Variants of a minibinder against a bacterial OsmC family peroxiredoxin

The target is a bacterial OsmC family peroxiredoxin: MALAERRAEVVWEGGLARGTGRLTGGSGALGELPVSWPARTERPDGKTSPEELIAAAHAGCYAMALSHVLEGRETPPERLEVSAVCALDEIPDGVKISRVDLSVRGRVPGITAEDFRSAAEEAEQGCPVSNALRGNVDIRLEASLES

The starting binder is: GRPYSPAEAAAFRRRHPVNIALFWSRQRRRFYDMPGFDEDIFDRAMDRLEDEIFRTGRAGELERLYKTLDRARLAAFEAEMAPRMLELMRELQQ

Structure prediction before any mutation:
């Protein structure tokens, strides 16, 4: 039995190129989000995409992982700003999610820049979303300590 | 190359749904910032263009490009279609 399960649903109408979708999550927190193939491959135009959702999940998971590592080092963060970019690439006869670039800027009293970078790297190794993607998706990390 | 029958066109669409959707996306990117762009007109023009590709014997060439992902040649094929897309959209707007 899993520790936790979370549910999402999409109602999709039409074919891939010109169809539209409405995405919801079981918690209600996501509301109703429009999705479409053009939002994924052209421009967002007020809609979301699998790539944006993976980026959001990774950034959120990473922030929690880094907060945990920093607490274990007795330097809890005052603030972590995490961003993620999830890339969709072409491959023969298809597309692939190929990369996530993580970036974190931290305000962490009592830590050196070197130790912050070390903590950031440890957090990436322990991040459940990173470990779900590892081996298939190239994960890159940039970490900076706010002065 | 040879025209594709309706059955062959249907099979092509089943084999290459992602690549066809990408073809639509890249054509849309060429036109969606143009004054007067209309989504319905674009969709209908793309339907006609697809049918022309099957009818005029270009589907085999396109299928080979999908399978190999020769990006330069695929881009050239898609760029070749752009003037025809403009013609179709203008016809449909009238």
């Amino acid at each position: 039995m899993a520790l936790a399960e979370r549910r999402a649903e999409v109602v999709w109408e039409g074919g891939l190129a010109r169809g539209t979708g409405r995405l919801t999550g079981g918690s209600g927190a996501l509301g109703e989000l429009p999705v479409s193939w053009p939002a994924r491959t052209e421009r967002p135009d007020g809609k979301t995409s699998p790539e944006e959702l993976i980026a959001a999940a990774h950034a959120g998971c990473y922030a929690m992982a880094l907060s945990h590592v920093l607490e274990g080092r007795e330097t809890p963060p005052e603030r972590l700003e995490v961003s993620a970019v999830c890339a969709l690439d072409e491959i023969p006869d298809g597309v692939k999610i190929s990369r996530v670039d993580l970036s974190v800027r931290g305000r962490v009293p009592g830590i050196t820049a070197e130790d912050f970078r070390s903590a950031a790297e440890e957090a990436e190794q322990g991040c459940p979303v990173s470990n779900a993607l590892r081996g298939n998706v190239d994960i890159r990390l940039e970490a900076s300590l706010e002065s | 190359g040879r025209p594709y029958s309706p059955a062959e066109a249907a099979a092509f669409r089943r084999r290459h749904p992602v690549n066809i959707a990408l073809f639509w996306s890249r054509q849309r990117r060429r036109f969606y910032d143009m004054p007067g762009f209309d989504e319905d007109i674009f969709d209908r023009a793309m339907d006609r263009l697809e049918d022309e590709i099957f009818r005029t014997g270009r589907a085999g060439e396109l299928e080979r490009l999908y399978k190999t992902l020769d990006r330069a040649r695929l881009a050239a094929f898609e760029a070749e279609m752009a003037p025809r897309m403009l013609e179709l959209m203008r016809e449909l707007q009238q």

All structures and binding effects here are model predictions, so experiments might show something different.

1. Y66W, in binder helix 4, is predicted to be neutral, and the starting design remains the current lead. Y66 makes a backbone-to-backbone hydrogen bond with target D93, whereas tryptophan only grazes target P92 and D93. Binder H16 and N19 also lose their hydrogen bonds to D93, which suggests that these bonds contribute little here.

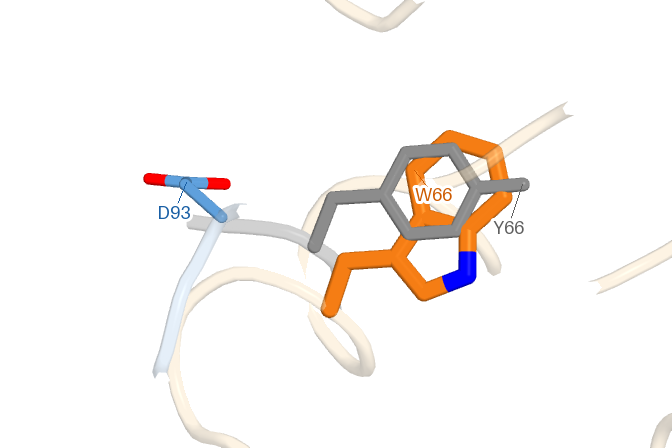
Y66W beside target D93, with the old side chain in gray, the new one in orange and the target in blue. Each close-up shows one of several predicted models, with close polar atoms joined by dashes; only those that persist from model to model count as bonds in the text.

2. With L22A, in binder helix 2, predicted binding is weaker, so leucine stays. L22 rests against target W37 and V95, and the alanine variant cannot be placed reliably on the target. A methyl group is probably too small to cover this hydrophobic patch.

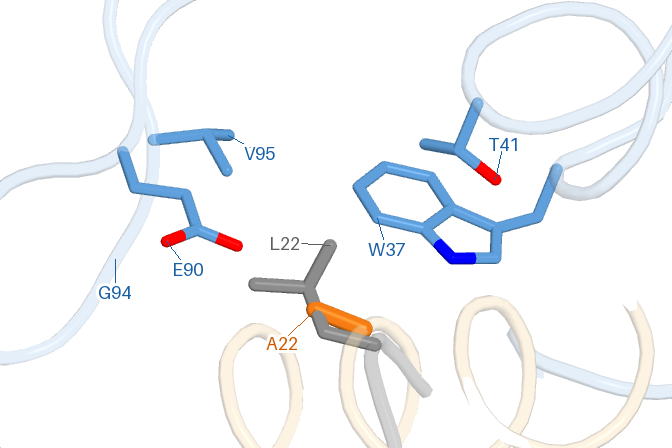
L22A among target W37, T41, E90, G94 and V95.

3. L69V, in a binder loop, scores level with the current lead and is set aside. Leucine lies along target E90, I91 and P92, while the shorter valine reaches only I91 and P92. Binder Y66 also loses its backbone bond to target D93, without evident cost.

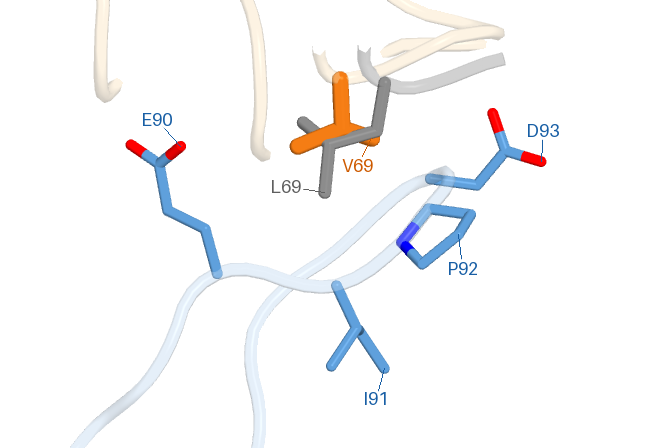
L69V beside target E90, I91, P92 and D93.

4. D47Y, in binder helix 3, is predicted to be deleterious and is dropped. Aspartate forms a salt bridge with target R18, and the tyrosine variant has no dependable modelled pose. The lost charge pairing or the bulk of the ring could be responsible.

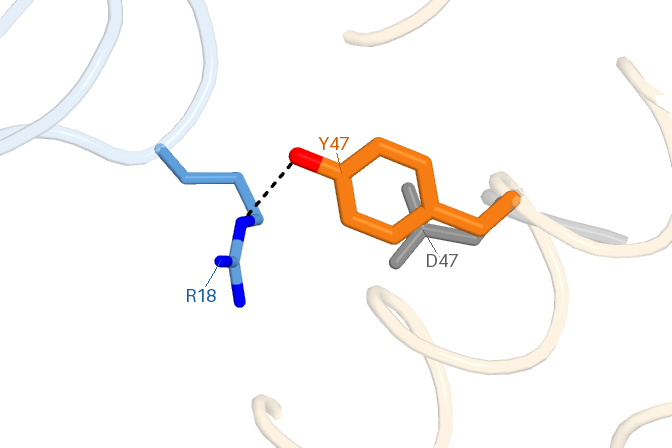
D47Y beside target R18.

5. D43N, also in binder helix 3, leaves predicted affinity about the same, and the current lead stands. The acid and the similarly shaped amide both lie against target R18. Elsewhere, the backbone bond between binder Y66 and target D93 disappears.

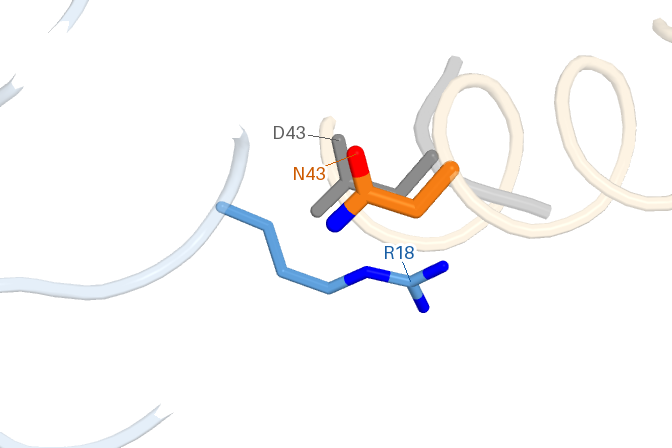
D43N beside target R18.

6. With R29E, in binder helix 2, predicted affinity rises, and this variant becomes the current lead. Arginine donates a hydrogen bond to the backbone of target T41, whereas glutamate settles against target R43 in a salt bridge. Removing a positive charge near R43 and supplying a negative one plausibly outweighs repulsion from nearby target E42.

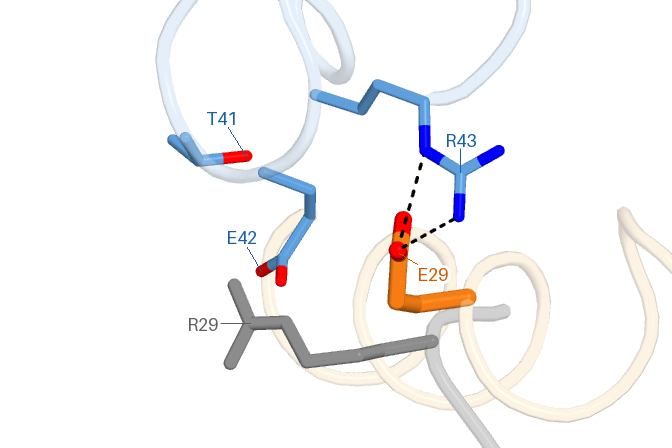
R29E with target T41, E42 and R43.

7. Y32T, in binder helix 2, is predicted to be neutral and is not kept. In the current lead, tyrosine contacts target R43 and D45 and hydrogen-bonds to D45, while threonine only brushes R43. Binder E29 loses its salt bridge to R43 but also its unfavorable closeness to target E42, so the changes may partly cancel.

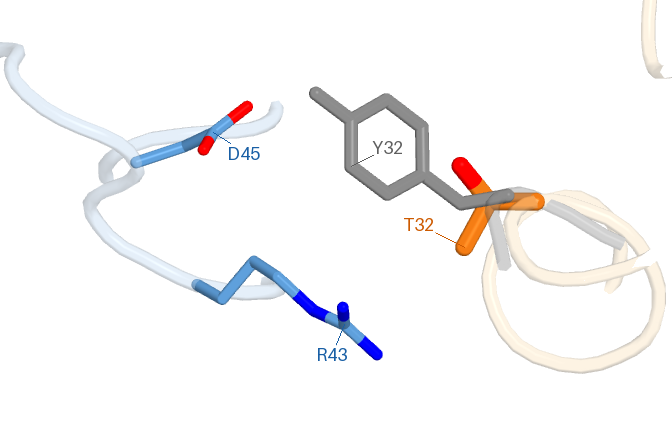
Y32T with target R43 and D45.

8. D43N, now made alongside binder E29, scores above the current lead and is carried forward. Either side chain again rests on target R18, and the new contact is a salt bridge elsewhere, between binder R71 and target E90. The local contacts do not explain why the mutation helps this time.

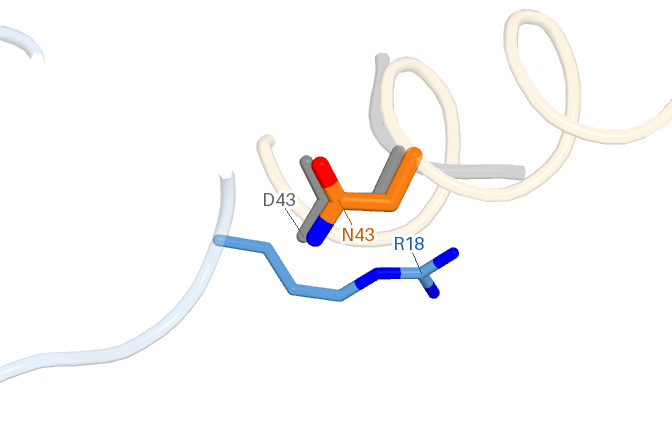
D43N next to target R18.

9. Y66W, repeated on this updated binder, scores below the current lead and is discarded. Tyrosine here only skims target P92 and D93, while W66 makes a backbone bond with D93. Binder R28 gains a salt bridge to target E42, and binder E29 loses its bridge to target R43. That loss is tolerated in variant 7, so the cause is unclear.

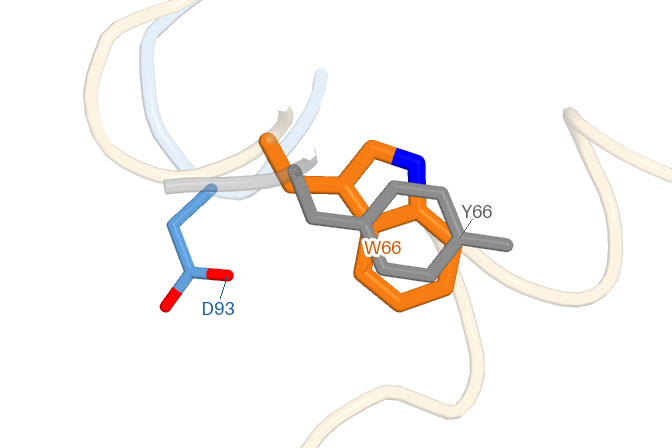
Y66W next to target D93.

10. R71N, in binder helix 5, makes little difference to predicted binding, and arginine stays. The salt bridge to target E90 gives way to a glancing contact, while binder V18 and L69 lose touch with target V95 and E90, respectively. The bridge therefore seems dispensable, and an unlikely explanation for variant 8.

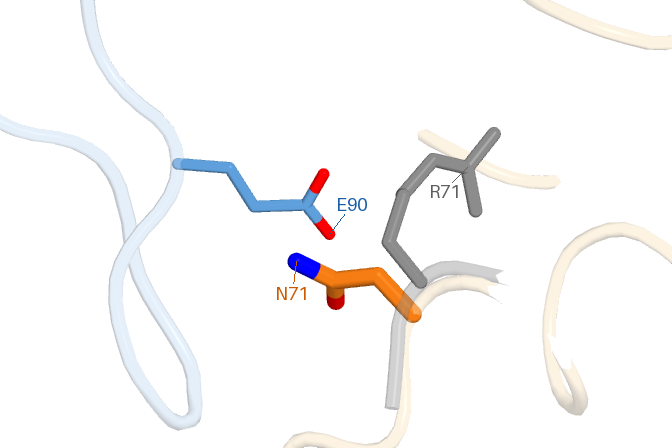
R71N beside target E90.

11. R28H in binder helix 2 and M46F in helix 3 together make predicted binding stronger, and both enter the current lead. R28 leans on target P38, whereas histidine sits against target E42 and hydrogen-bonds to it. M46 has no consistent target contact, and phenylalanine only just reaches target R18. Packing shifts along helix 2, and binder N43 gains a hydrogen bond to R18. Neither mutation is tested alone, so the gain belongs to the pair.

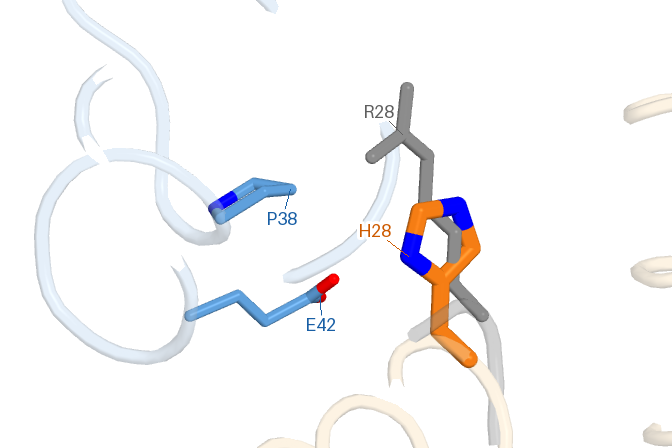
R28H with target P38 and E42.

12. With A21L in binder helix 2 and Y66T in helix 4, predicted affinity falls sharply, and neither is kept. Alanine nestles against target L16 and W37, with a backbone hydrogen bond to W37. Leucine adds contact with target A17 but loses that bond, while binder N19, L22 and W24 lose interactions with target D93, W37 and R18, respectively. Threonine, like tyrosine, hardly meets target P92 and D93. Crowding by leucine could be displacing helix 2, although Y66T may also contribute.

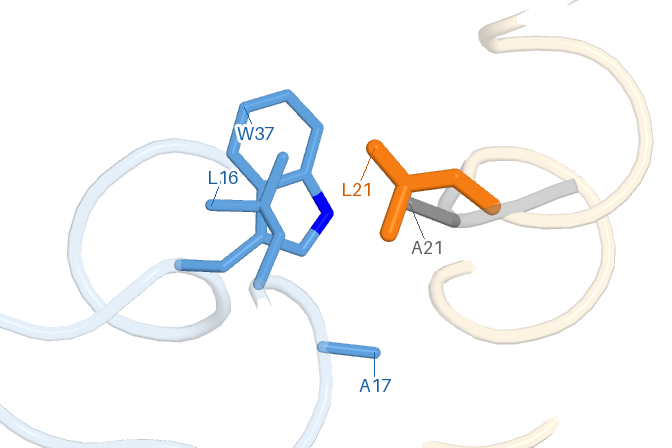
A21L among target L16, A17 and W37.

13. R71P scores about the same as the current lead and is not adopted. Arginine here hydrogen-bonds to the backbone of target E90, and proline makes no lasting target contact. Binder L22 gains contact with target T41. As with R71N, little appears to depend on this arginine.

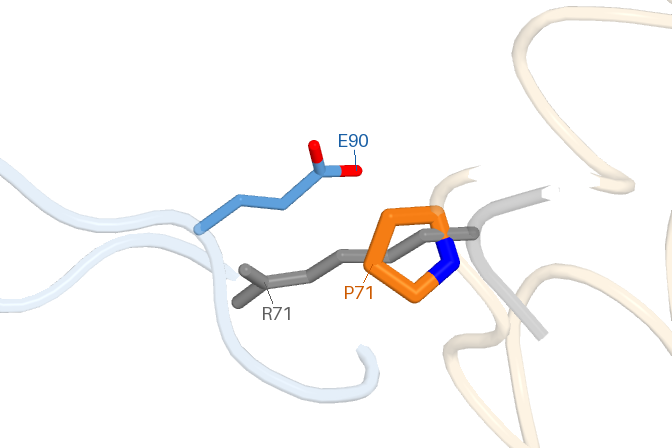
R71P beside target E90.

14. E29D is predicted to be neutral, so glutamate remains. By now E29 simply lies against target E42. Aspartate adds a salt bridge and a backbone hydrogen bond with target R43, but brings its charge close to E42, so attraction and repulsion may balance.

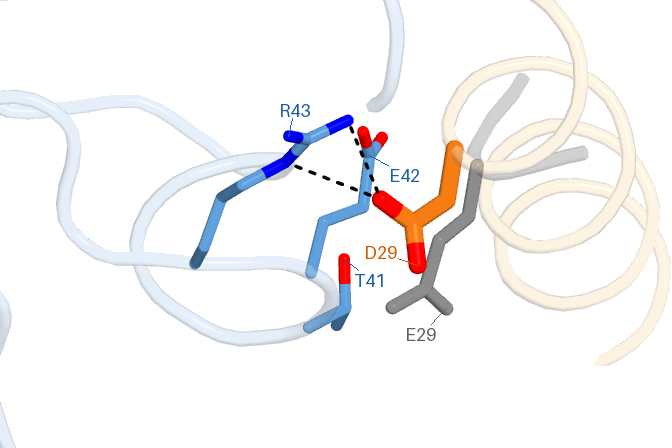
E29D with target T41, E42 and R43.

15. With L69Y, predicted affinity holds steady, and leucine is retained. Tyrosine covers the same target residues, E90, I91 and P92, and adds hydrogen bonds to the backbone of E90 and I91. Such bonds may only repay the cost of displacing water.

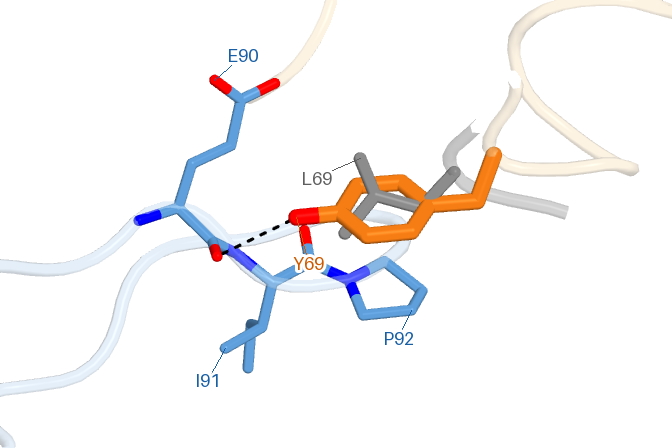
L69Y along target E90, I91 and P92.

16. Y32R is predicted to be beneficial and joins the current lead. Tyrosine's hydrogen bond to target D45 is replaced by salt bridges to target E42 and D45, while contact with target R43 persists. Pairing the long, positive side chain with these acids probably outweighs repulsion from R43.

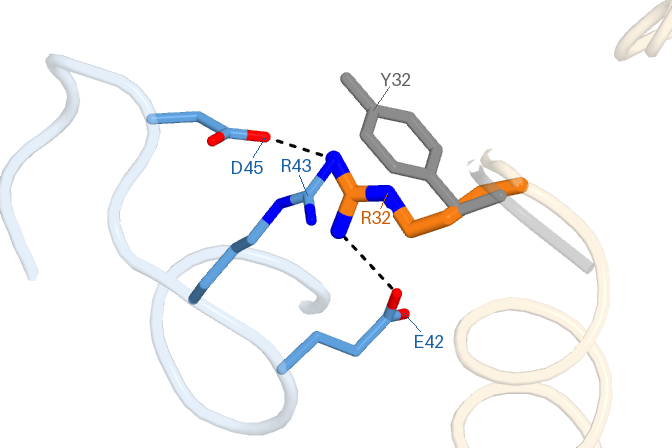
Y32R with target E42, R43 and D45.

17. N43M and Y66E together make predicted binding much weaker, and both are rejected. Methionine still lies against target R18 but lacks asparagine's hydrogen bond to it. Glutamate, like tyrosine, has only marginal contact with target P92. The lost bond or a new negative charge near the target's acidic E90 to D93 stretch could matter, but their effects cannot be separated.

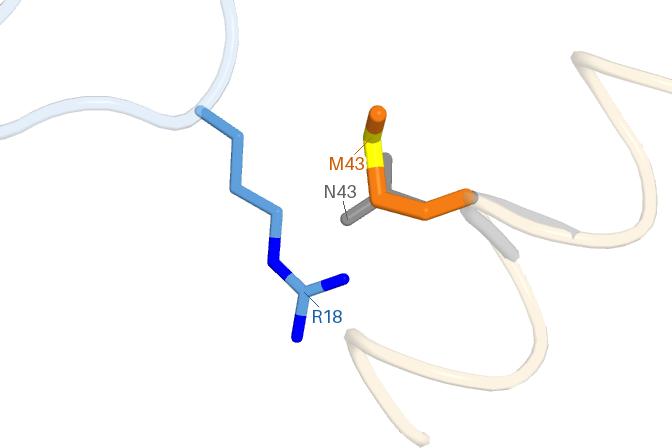
N43M beside target R18.

The best design is variant 16, which carries R28H, R29E, Y32R, D43N and M46F. It has a confidently modelled interface and far stronger predicted binding than the starting design.

Its sequence is: GRPYSPAEAAAFRRRHPVNIALFWSRQHERFRDMPGFDEDIFNRAFDRLEDEIFRTGRAGELERLYKTLDRARLAAFEAEMAPRMLELMRELQQ

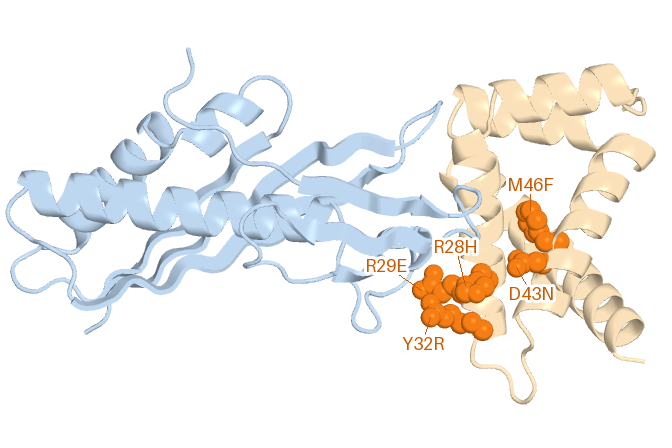
The final complex, with the target in pale blue, the binder in pale orange and the side chains that differ from the start as orange spheres.

The predictions favor an interface built on binder helix 2, with a small residue at 21 against target L16 and W37 and a substantial hydrophobic one at 22 against target W37 and V95. Binder V18 and W24 extend this packing, binder S25 hydrogen-bonds to target W37 and T41, and binder R26 and D33 pair with target E90 and R43, although none of these supporting positions is varied.

Facing the mixed charges of target E42, R43 and D45, the favored binder has arginine at 32 and either acid at 29. Around target R18, it has aspartate at 47 and, in the later designs, a hydrogen-bonding asparagine at 43. Binder H28 and F46 are supported only as a pair. Binder positions 69 and 71 tolerate the replacements tried, and extra polar contacts there bring no clear predicted gain.

The predictions argue against shrinking binder L22, putting tyrosine at 47, or making the pairs A21L with Y66T and N43M with Y66E. No variant that replaces binder Y66 improves predicted binding, so tyrosine is the cautious choice despite its slight contact with the target.